A leucine on a helix of the target, a signal-transduction protein from Caldiarchaeum subterraneum, lay where a nanobody's framework, CDR2 and CDR3 converged. All structures and binding outcomes described here were computed, not measured.

Target sequence: MYYVGLLGVKVSEIMSRRVVTAKGDEKLSDIAEKMIQSKVSSVVVVSDGKVAGIVTEKDFVKFFALRVDYDSKISDYMTREVIVVREDASLNEAKNIMVSNNIRHLPVVDRNNNLVGMITVRDIVESVETLV

Starting nanobody: EVQLQESGGGLVQAGGSLRLSCAASGSTFSIRAMGWYRQAPGKQREVVAVIIASGKAHYVDSVKGRFTISRDNAKNTVYLQMNSLKPEDTAVYYCNVFNFYADGLQEWGKGTLVTVSS

Predicted starting complex, target first:
Amino acid sequence: MYYVGLLGVKVSEIMSRRVVTAKGDEKLSDIAEKMIQSKVSSVVVVSDGKVAGIVTEKDFVKFFALRVDYDSKISDYMTREVIVVREDASLNEAKNIMVSNNIRHLPVVDRNNNLVGMITVRDIVESVETLV
Amino acid sequence: EVQLQESGGGLVQAGGSLRLSCAASGSTFSIRAMGWYRQAPGKQREVVAVIIASGKAHYVDSVKGRFTISRDNAKNTVYLQMNSLKPEDTAVYYCNVFNFYADGLQEWGKGTLVTVSS
């Protein structure tokens, strides 16, 4: 159980399959409540099973400072360029994407670009600790 | 992908006005929320105003009532009308898309310097 073994481990083997999601027409307040209840720092916005955007807890600080109405639609404010990883990618590849882009959460997609999971820096760290 | 060019900065006395322009390129400009940001010396870049595709605008309290963000989707252009300028508004001003969570991928223009003398 060594780092060499992790080079062959795929994202699909350790990713979380329960992803907190929203539709584009959901209100910011409802998404914030969902984030609190689910204890997540990001929500993936989906359309027909595909990633359409993302919103993070840092975005809500901006919404508050800018006095964005809490009943606004998330699709008007969300980040639309979402960095993702394929489920058949290696853990090392996922780690490199996170480091290169200074992000800690990656939505995981299948070959048809459907959302299938979420992988985090914590998931990678915990998989190393388990294998040791 | 959005390429951005800011213009319209300069030196102005306190109480004066400036109008900044941001020429953007990219096929998705018309659907994106756009923001004006500023970076004062020794400080982090901060968003000061946002405008969504429909033209609805929001401001931080420090500029509300003095600054007006607007857009012309036909020209792929965002504007910032700055009135009643104060020395604390001195900064390099940038435009960009609003809400970009991957800091390493967000490309910034050169910005446009606004200097407000007392």
């Amino acid at each position: 159980m060594y780092y060499v073994g992790l080079l062959g481990v795929k994202v699909s083997e350790i990713m979380s399959r329960r992803v907190v999601t929203a539709k584009g027409d959901e209100k910011l307040s409802d998404i914030a409540e969902k984030m609190i209840q689910s204890k997540v720092s990001s929500v993936v916005v989906v359309s027909d099973g595909k990633v359409a955007g993302i919103v993070t807890e840092k975005d809500f600080v901006k919404f508050f400072a800018l006095r964005v109405d809490y009943d606004s639609k998330i699709s008007d404010y969300m980040t639309r360029e979402v960095i993702v990883v394929r489920e058949d990618a290696s853990l090392n590849e996922a780690k490199n994407i996170m480091v290169s882009n200074n992000i800690r959460h990656l939505p995981v997609v299948d070959r048809n670009n459907n959302l299938v999971g979420m992988i985090t820096v914590r998931d990678i760290v915990e998989s190393v600790e388990t294998l040791v | 992908e959005v390429q951005l060019q800011e213009s319209g900065g300069g030196l102005v006395q306190a109480g004066g006005s400036l109008r900044l322009s941001c020429a953007a390129s990219g096929s998705t400009f018309s659907i994106r929320a756009m923001g004006w940001y500023r970076q004062a010396p020794g400080k982090q870049r901060e968003v000061v105003a946002v405008i969504i595709a429909s033209g609805k605008a929001h401001y931080v309290d420090s500029v509300k009532g003095r600054f007006t963000i607007s857009r012309d989707n036909a020209k792929n252009t965002v504007y910032l009308q700055m009135n009643s300028l104060k020395p604390e508004d001195t900064a390099v001003y940038y435009c960009n898309v609003f809400n970009f969570y991957a800091d390493g991928l967000q490309e910034w223009g050169k910005g446009t310097l606004v200097t407000v003398s007392s």

Numbering ran sequentially along each chain, without an antibody scheme. The leucine, target L66, was covered by binder V47, V50, H58, V60 and F98. Binder Y101 lay on a separate hydrophobic patch, while binder R32, K56 and D61 formed salt bridges with target E81, D69 and R67, respectively. Each candidate carried swaps in the binder and was compared with the template, the best design so far.

## Candidate 1

R32S/Y59F/D103Y made predicted binding much weaker, leaving no reliable pose. Serine could not replace the salt bridge from CDR1 to target E81, while Y59 and D103 had only grazed the target. The swaps' separate effects were unknown.

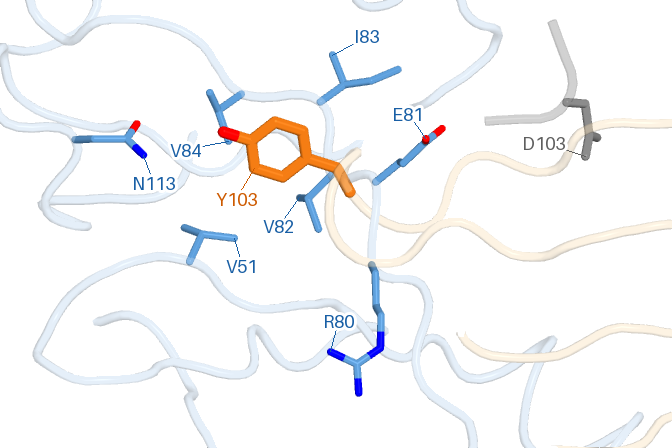
D103Y is shown with the old side chain gray, the new one orange, and target residues including R80, E81 and I83 blue. Throughout, dashed lines are the polar contacts of just the one model drawn; some don't hold up in repeat predictions, and the text doesn't count them.

## Candidate 2

With R32N/H58N/A102T, predicted binding was about unchanged, and the template stayed. N58 kept the hydrogen bond to target Y77 but lacked histidine's packing, and the salt bridges were lost as the pose shifted. New backbone hydrogen bonds from binder N99 and T102 to target K62 may have compensated.

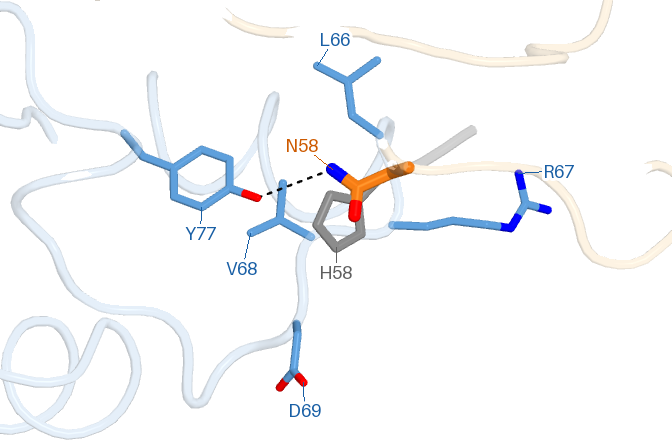
H58N is shown with target L66, V68 and Y77.

## Candidate 3

F98M/Y101E/L105N gave a far poorer predicted binder, which could not be placed with confidence. In CDR3, F98 had rested on target K62, F63 and L66, Y101 on a patch including target I54 and I103, and L105 on target I83 and N101. Losing both rings and adding polar groups probably suited these largely nonpolar surfaces badly.

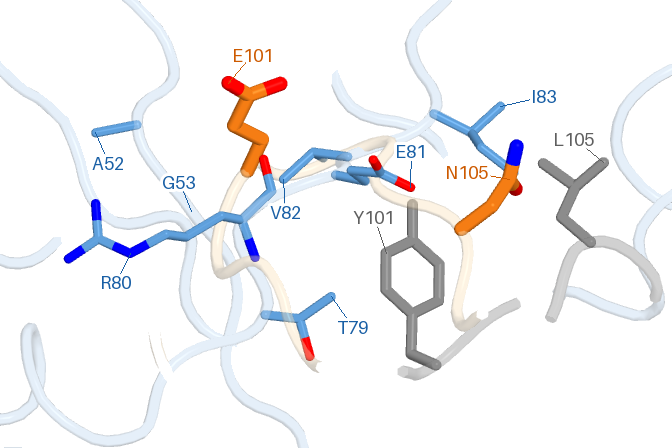
Y101E/L105N appears with target T79, V82 and I83.

## Candidate 4

F100I/A102G was predicted to bind better and became the template. Position 100 made little contact before or after, and glycine gave up alanine's packing on target I83 and N101. Binder Y101 gained target T56, while R32 lost its packing on target E81. These contacts did not clearly explain the gain, though CDR3 may have settled more easily.

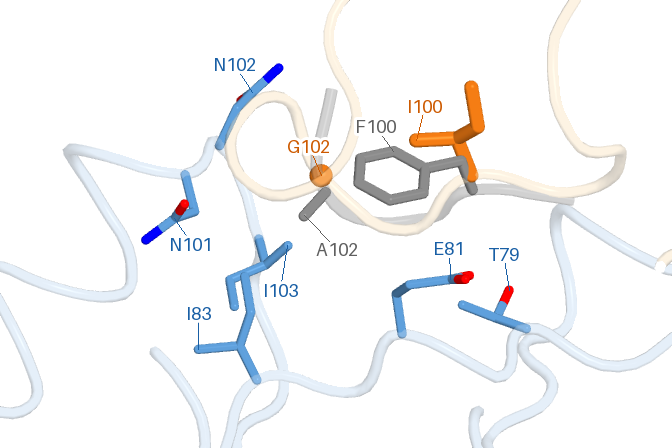
F100I/A102G appears with target T79, I83 and I103.

## Candidate 5

Predicted binding was far weaker after Y59W/G102S/L105I, and the pose was uncertain. Binder Y59 and G102 had made only glancing contact, while L105 had leaned on target I83. Added bulk or reduced loop freedom could have been responsible.

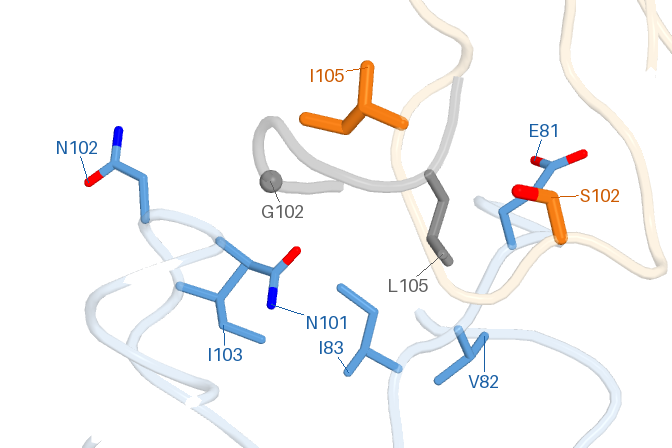
G102S/L105I is drawn with target I83, N101 and I103.

## Candidate 6

I52V/H58Y/Y101F was predicted to bind much worse, with no dependable placement. In CDR2, I52 had packed against target D76 and Y77, and H58 had hydrogen-bonded to that tyrosine. Binder Y101 had met target T56, I103 and H105. The swaps were chemically modest, so the fit may have been exacting.

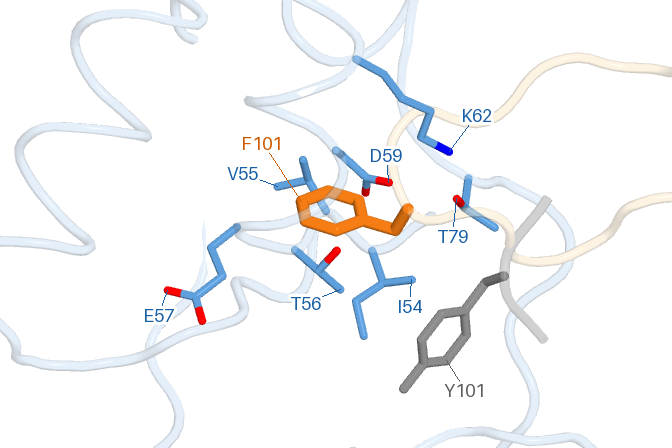
Y101F is drawn with target I54, T56 and D59.

## Candidate 7

D103E strengthened predicted binding and was carried forward. The aspartate in CDR3 had lacked a steady partner, whereas the glutamate's backbone hydrogen-bonded to that of target N101. Binder N99 gained target T79, and Y101 traded target T56 for V82. With charge unchanged, the benefit plausibly came from loop geometry.

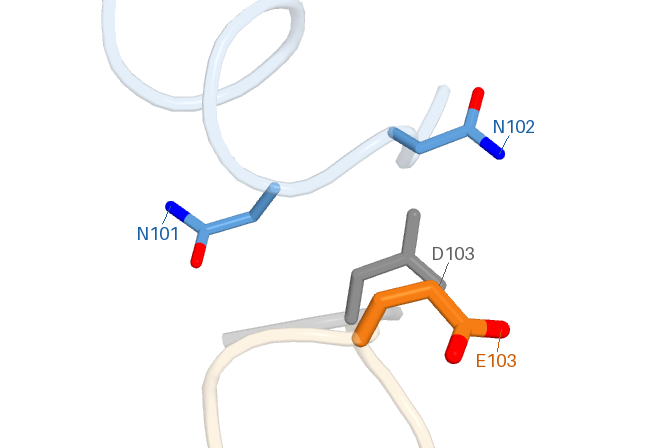
D103E is shown with target N101 and N102.

## Candidate 8

I52Y/Y101M produced a much poorer predicted binder without a trustworthy pose. Methionine could not reproduce Y101's ring packing and lacked the hydroxyl that had bonded to the backbone of target H105. Tyrosine at binder 52 may also have crowded target D76 and Y77.

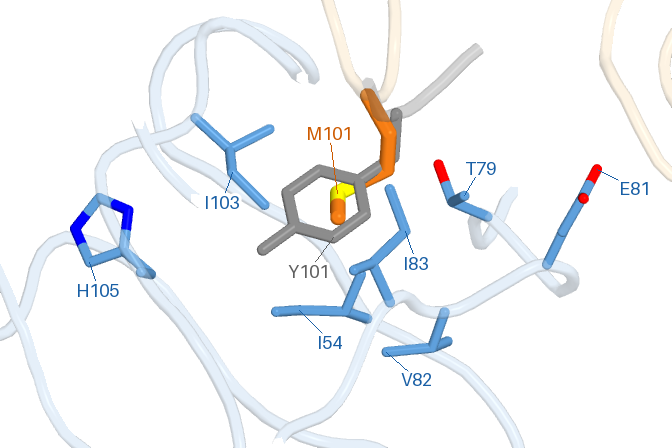
Y101M appears with target I54, I103 and H105.

## Candidate 9

For F98W/G104A, predicted binding was far weaker and no clear pose emerged. F98 had fitted among target K62, F63, L66 and Y77, where tryptophan may have been too large. G104 had only brushed target N101, but alanine could have restricted the loop.

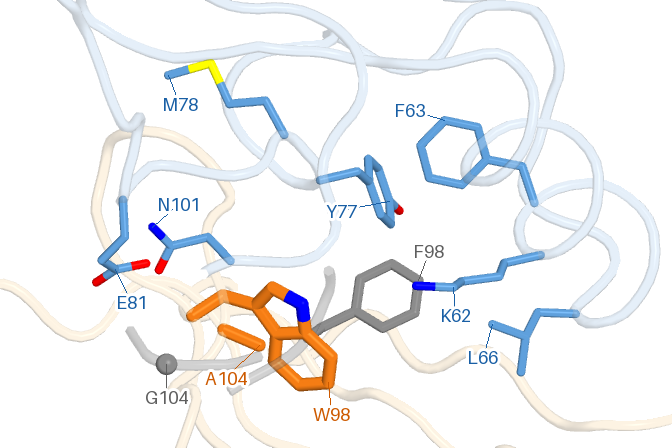
F98W/G104A is drawn with target F63, L66, Y77 and N101.

## Candidate 10

R32K alone was predicted to bind much worse, and its placement was unreliable. Arginine had paired with target E81 while lying near the like-charged target R80. Lysine kept the charge, suggesting that arginine's reach or branched tip mattered in this template.

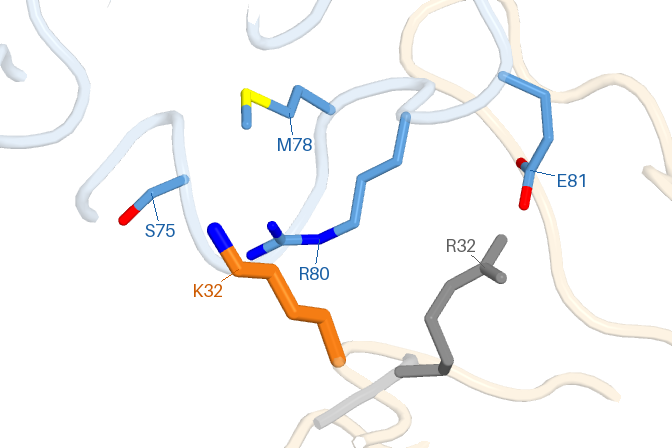
R32K is shown with target R80 and E81.

## Candidate 11

I52V/Y101W/G102E weakened predicted binding greatly and left the pose unresolved. It shortened the side chain lying on target D76 and Y77, replaced the tyrosine bonded to target H105, and put a charge near target I103. Any of these could have contributed.

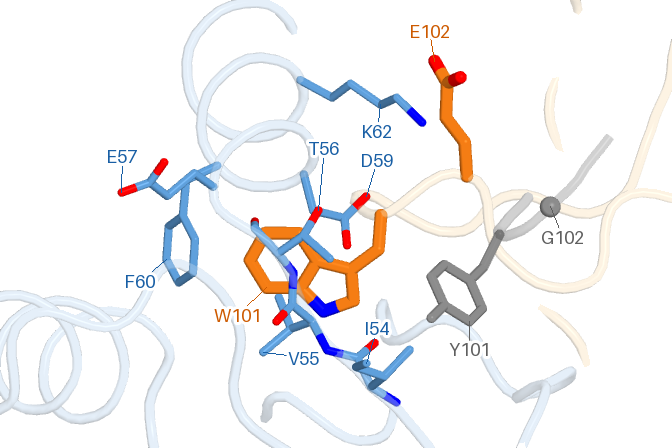
Y101W/G102E appears with target I54, T56 and D59.

## Candidate 12

N99K yielded a far poorer predicted binder. The asparagine in CDR3 had packed against target D59 and T79 and hydrogen-bonded with target Y77 and T79. Lysine kept only the T79 packing, and binder F98 lost target Y77. New packing by binder I100 apparently could not make up for the short amide's interactions.

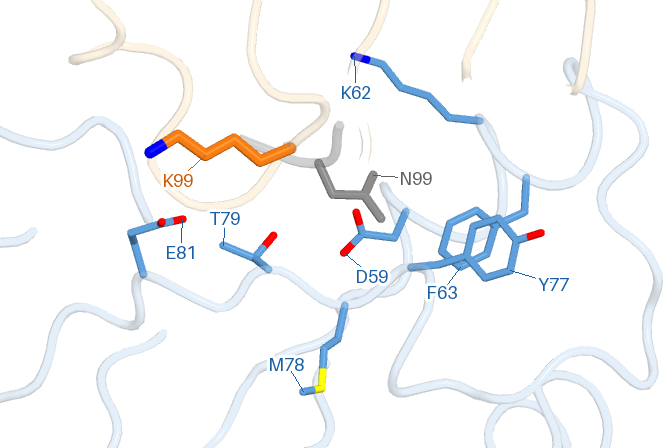
N99K is drawn with target D59, Y77 and T79.

## Candidate 13

With G104R, predicted binding was much weaker, and no convincing complex formed. The glycine had scarcely touched target N101, so lost contacts explained little. Arginine's bulk may not have fitted this arrangement of CDR3.

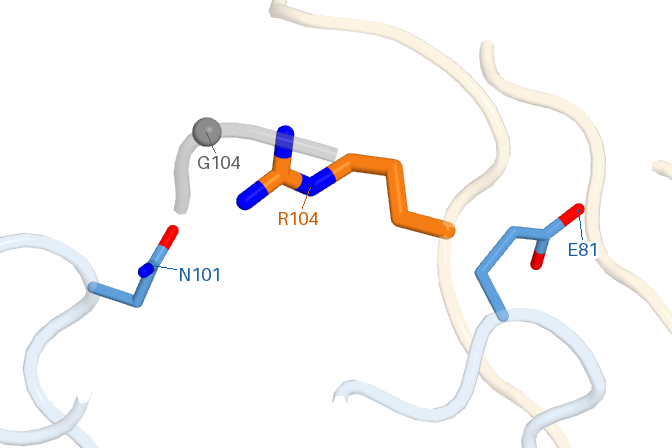
G104R is shown with target E81 and N101.

## Candidate 14

F98A was predicted to bind far worse. Where the ring had covered target K62, F63, L66 and Y77, alanine barely reached K62. Binder V60 also lost its packing, and K56 its salt bridge, suggesting that the ring helped seat the wider interface.

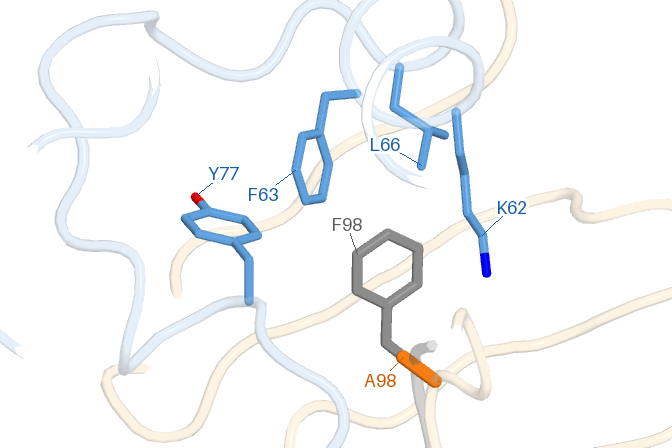
F98A appears with target K62, F63, L66 and Y77.

## Candidate 15

I31T/R32K/G104R gave a better predicted binder and became the template. Neither T31 nor K32 held a steady contact, so the salt bridge to target E81 disappeared. In a shifted pose, binder R104 bonded backbone to backbone with target E81, as did binder Y59 with target L66, while binder N99 lost its bonds to target Y77 and T79.

R32K and G104R had each been very harmful alone. The new pose may have made room at 104 and removed the need for arginine at 32, but no single swap could be credited.

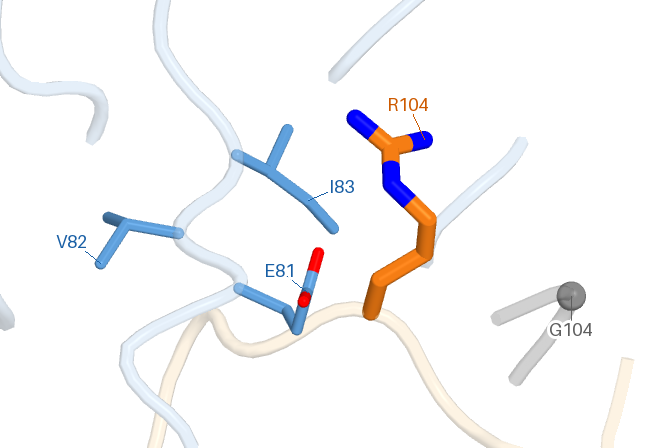
G104R is drawn with target E81, V82 and I83.

## Candidate 16

After I52P/Y59K/I100F, predicted binding was far weaker, with the pose in doubt. Proline may have distorted CDR2 beside target D76 and Y77, and lysine replaced the residue whose backbone bonded to target L66. I100 had come to rest on target D59, Y77 and M78, where the original phenylalanine perhaps no longer fitted.

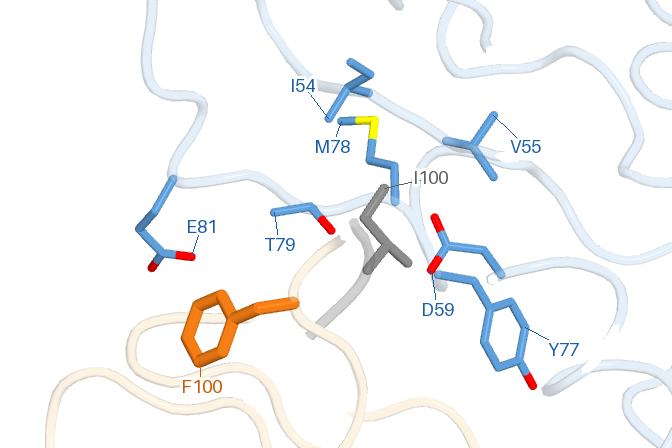
I100F is shown with target D59, Y77 and M78.

## Candidate 17

I100P was predicted to bind much worse and found no secure position. Proline constrains the backbone and lacks an amide hydrogen, so it probably reshaped CDR3 besides sacrificing isoleucine's packing on target D59, Y77 and M78.

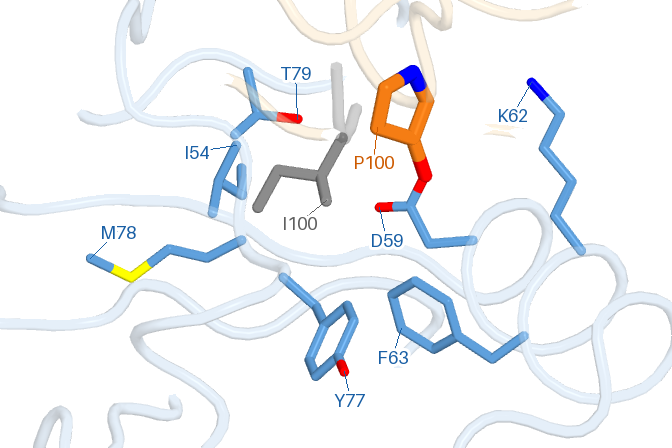
I100P appears with target D59, Y77 and M78.

## Candidate 18

I100K made a far poorer predicted binder, with no credible pose. Although target D59 offered an opposite charge, isoleucine had also lain against target Y77 and M78. That spot seemed to prefer a branched, nonpolar side chain.

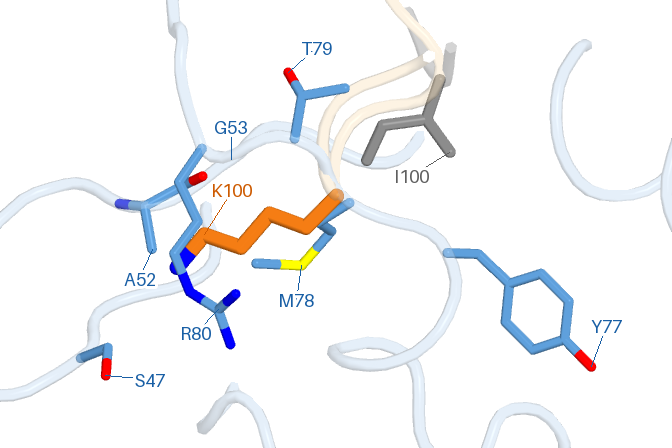
I100K is drawn with target Y77, M78 and T79.

## What the target favored

The best design was candidate 15, carrying I31T/R32K/F100I/A102G/D103E/G104R. Its predicted binding was far stronger than the starting nanobody's, and its interface was modelled with confidence.

Final nanobody: EVQLQESGGGLVQAGGSLRLSCAASGSTFSTKAMGWYRQAPGKQREVVAVIIASGKAHYVDSVKGRFTISRDNAKNTVYLQMNSLKPEDTAVYYCNVFNIYGERLQEWGKGTLVTVSS

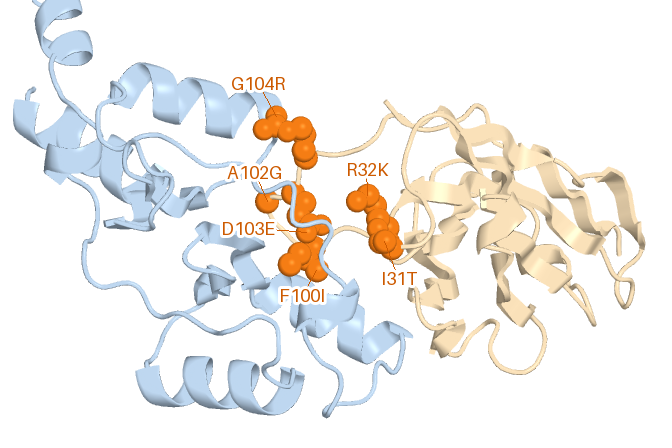
The whole final complex is shown with the target pale blue, the binder pale orange, and side chains differing from the start as orange spheres.

The predictions favored a largely hydrophobic cover over target L66 and Y77, built from binder F98, I52, the hydrogen-bonding H58, and valines at 47, 50 and 60. Binder K56 and D61 flanked it with salt bridges to target D69 and R67.

In CDR3, they favored a short amide at 99, a branched hydrophobe at 100 and tyrosine at 101. That tyrosine packed on target I54, T56 and I103 and bonded to the backbone of target R104 and H105, although it was never swapped alone. Binder G102 and R104 supplied backbone bonds to target I83 and E81, and binder E103 hydrogen-bonded to target T79 and R80.

Single swaps argued against alanine at binder 98, lysine at 99, and proline or lysine at 100. Lysine at 32 and arginine at 104 were disfavored separately, and were favored only when introduced together with threonine at 31.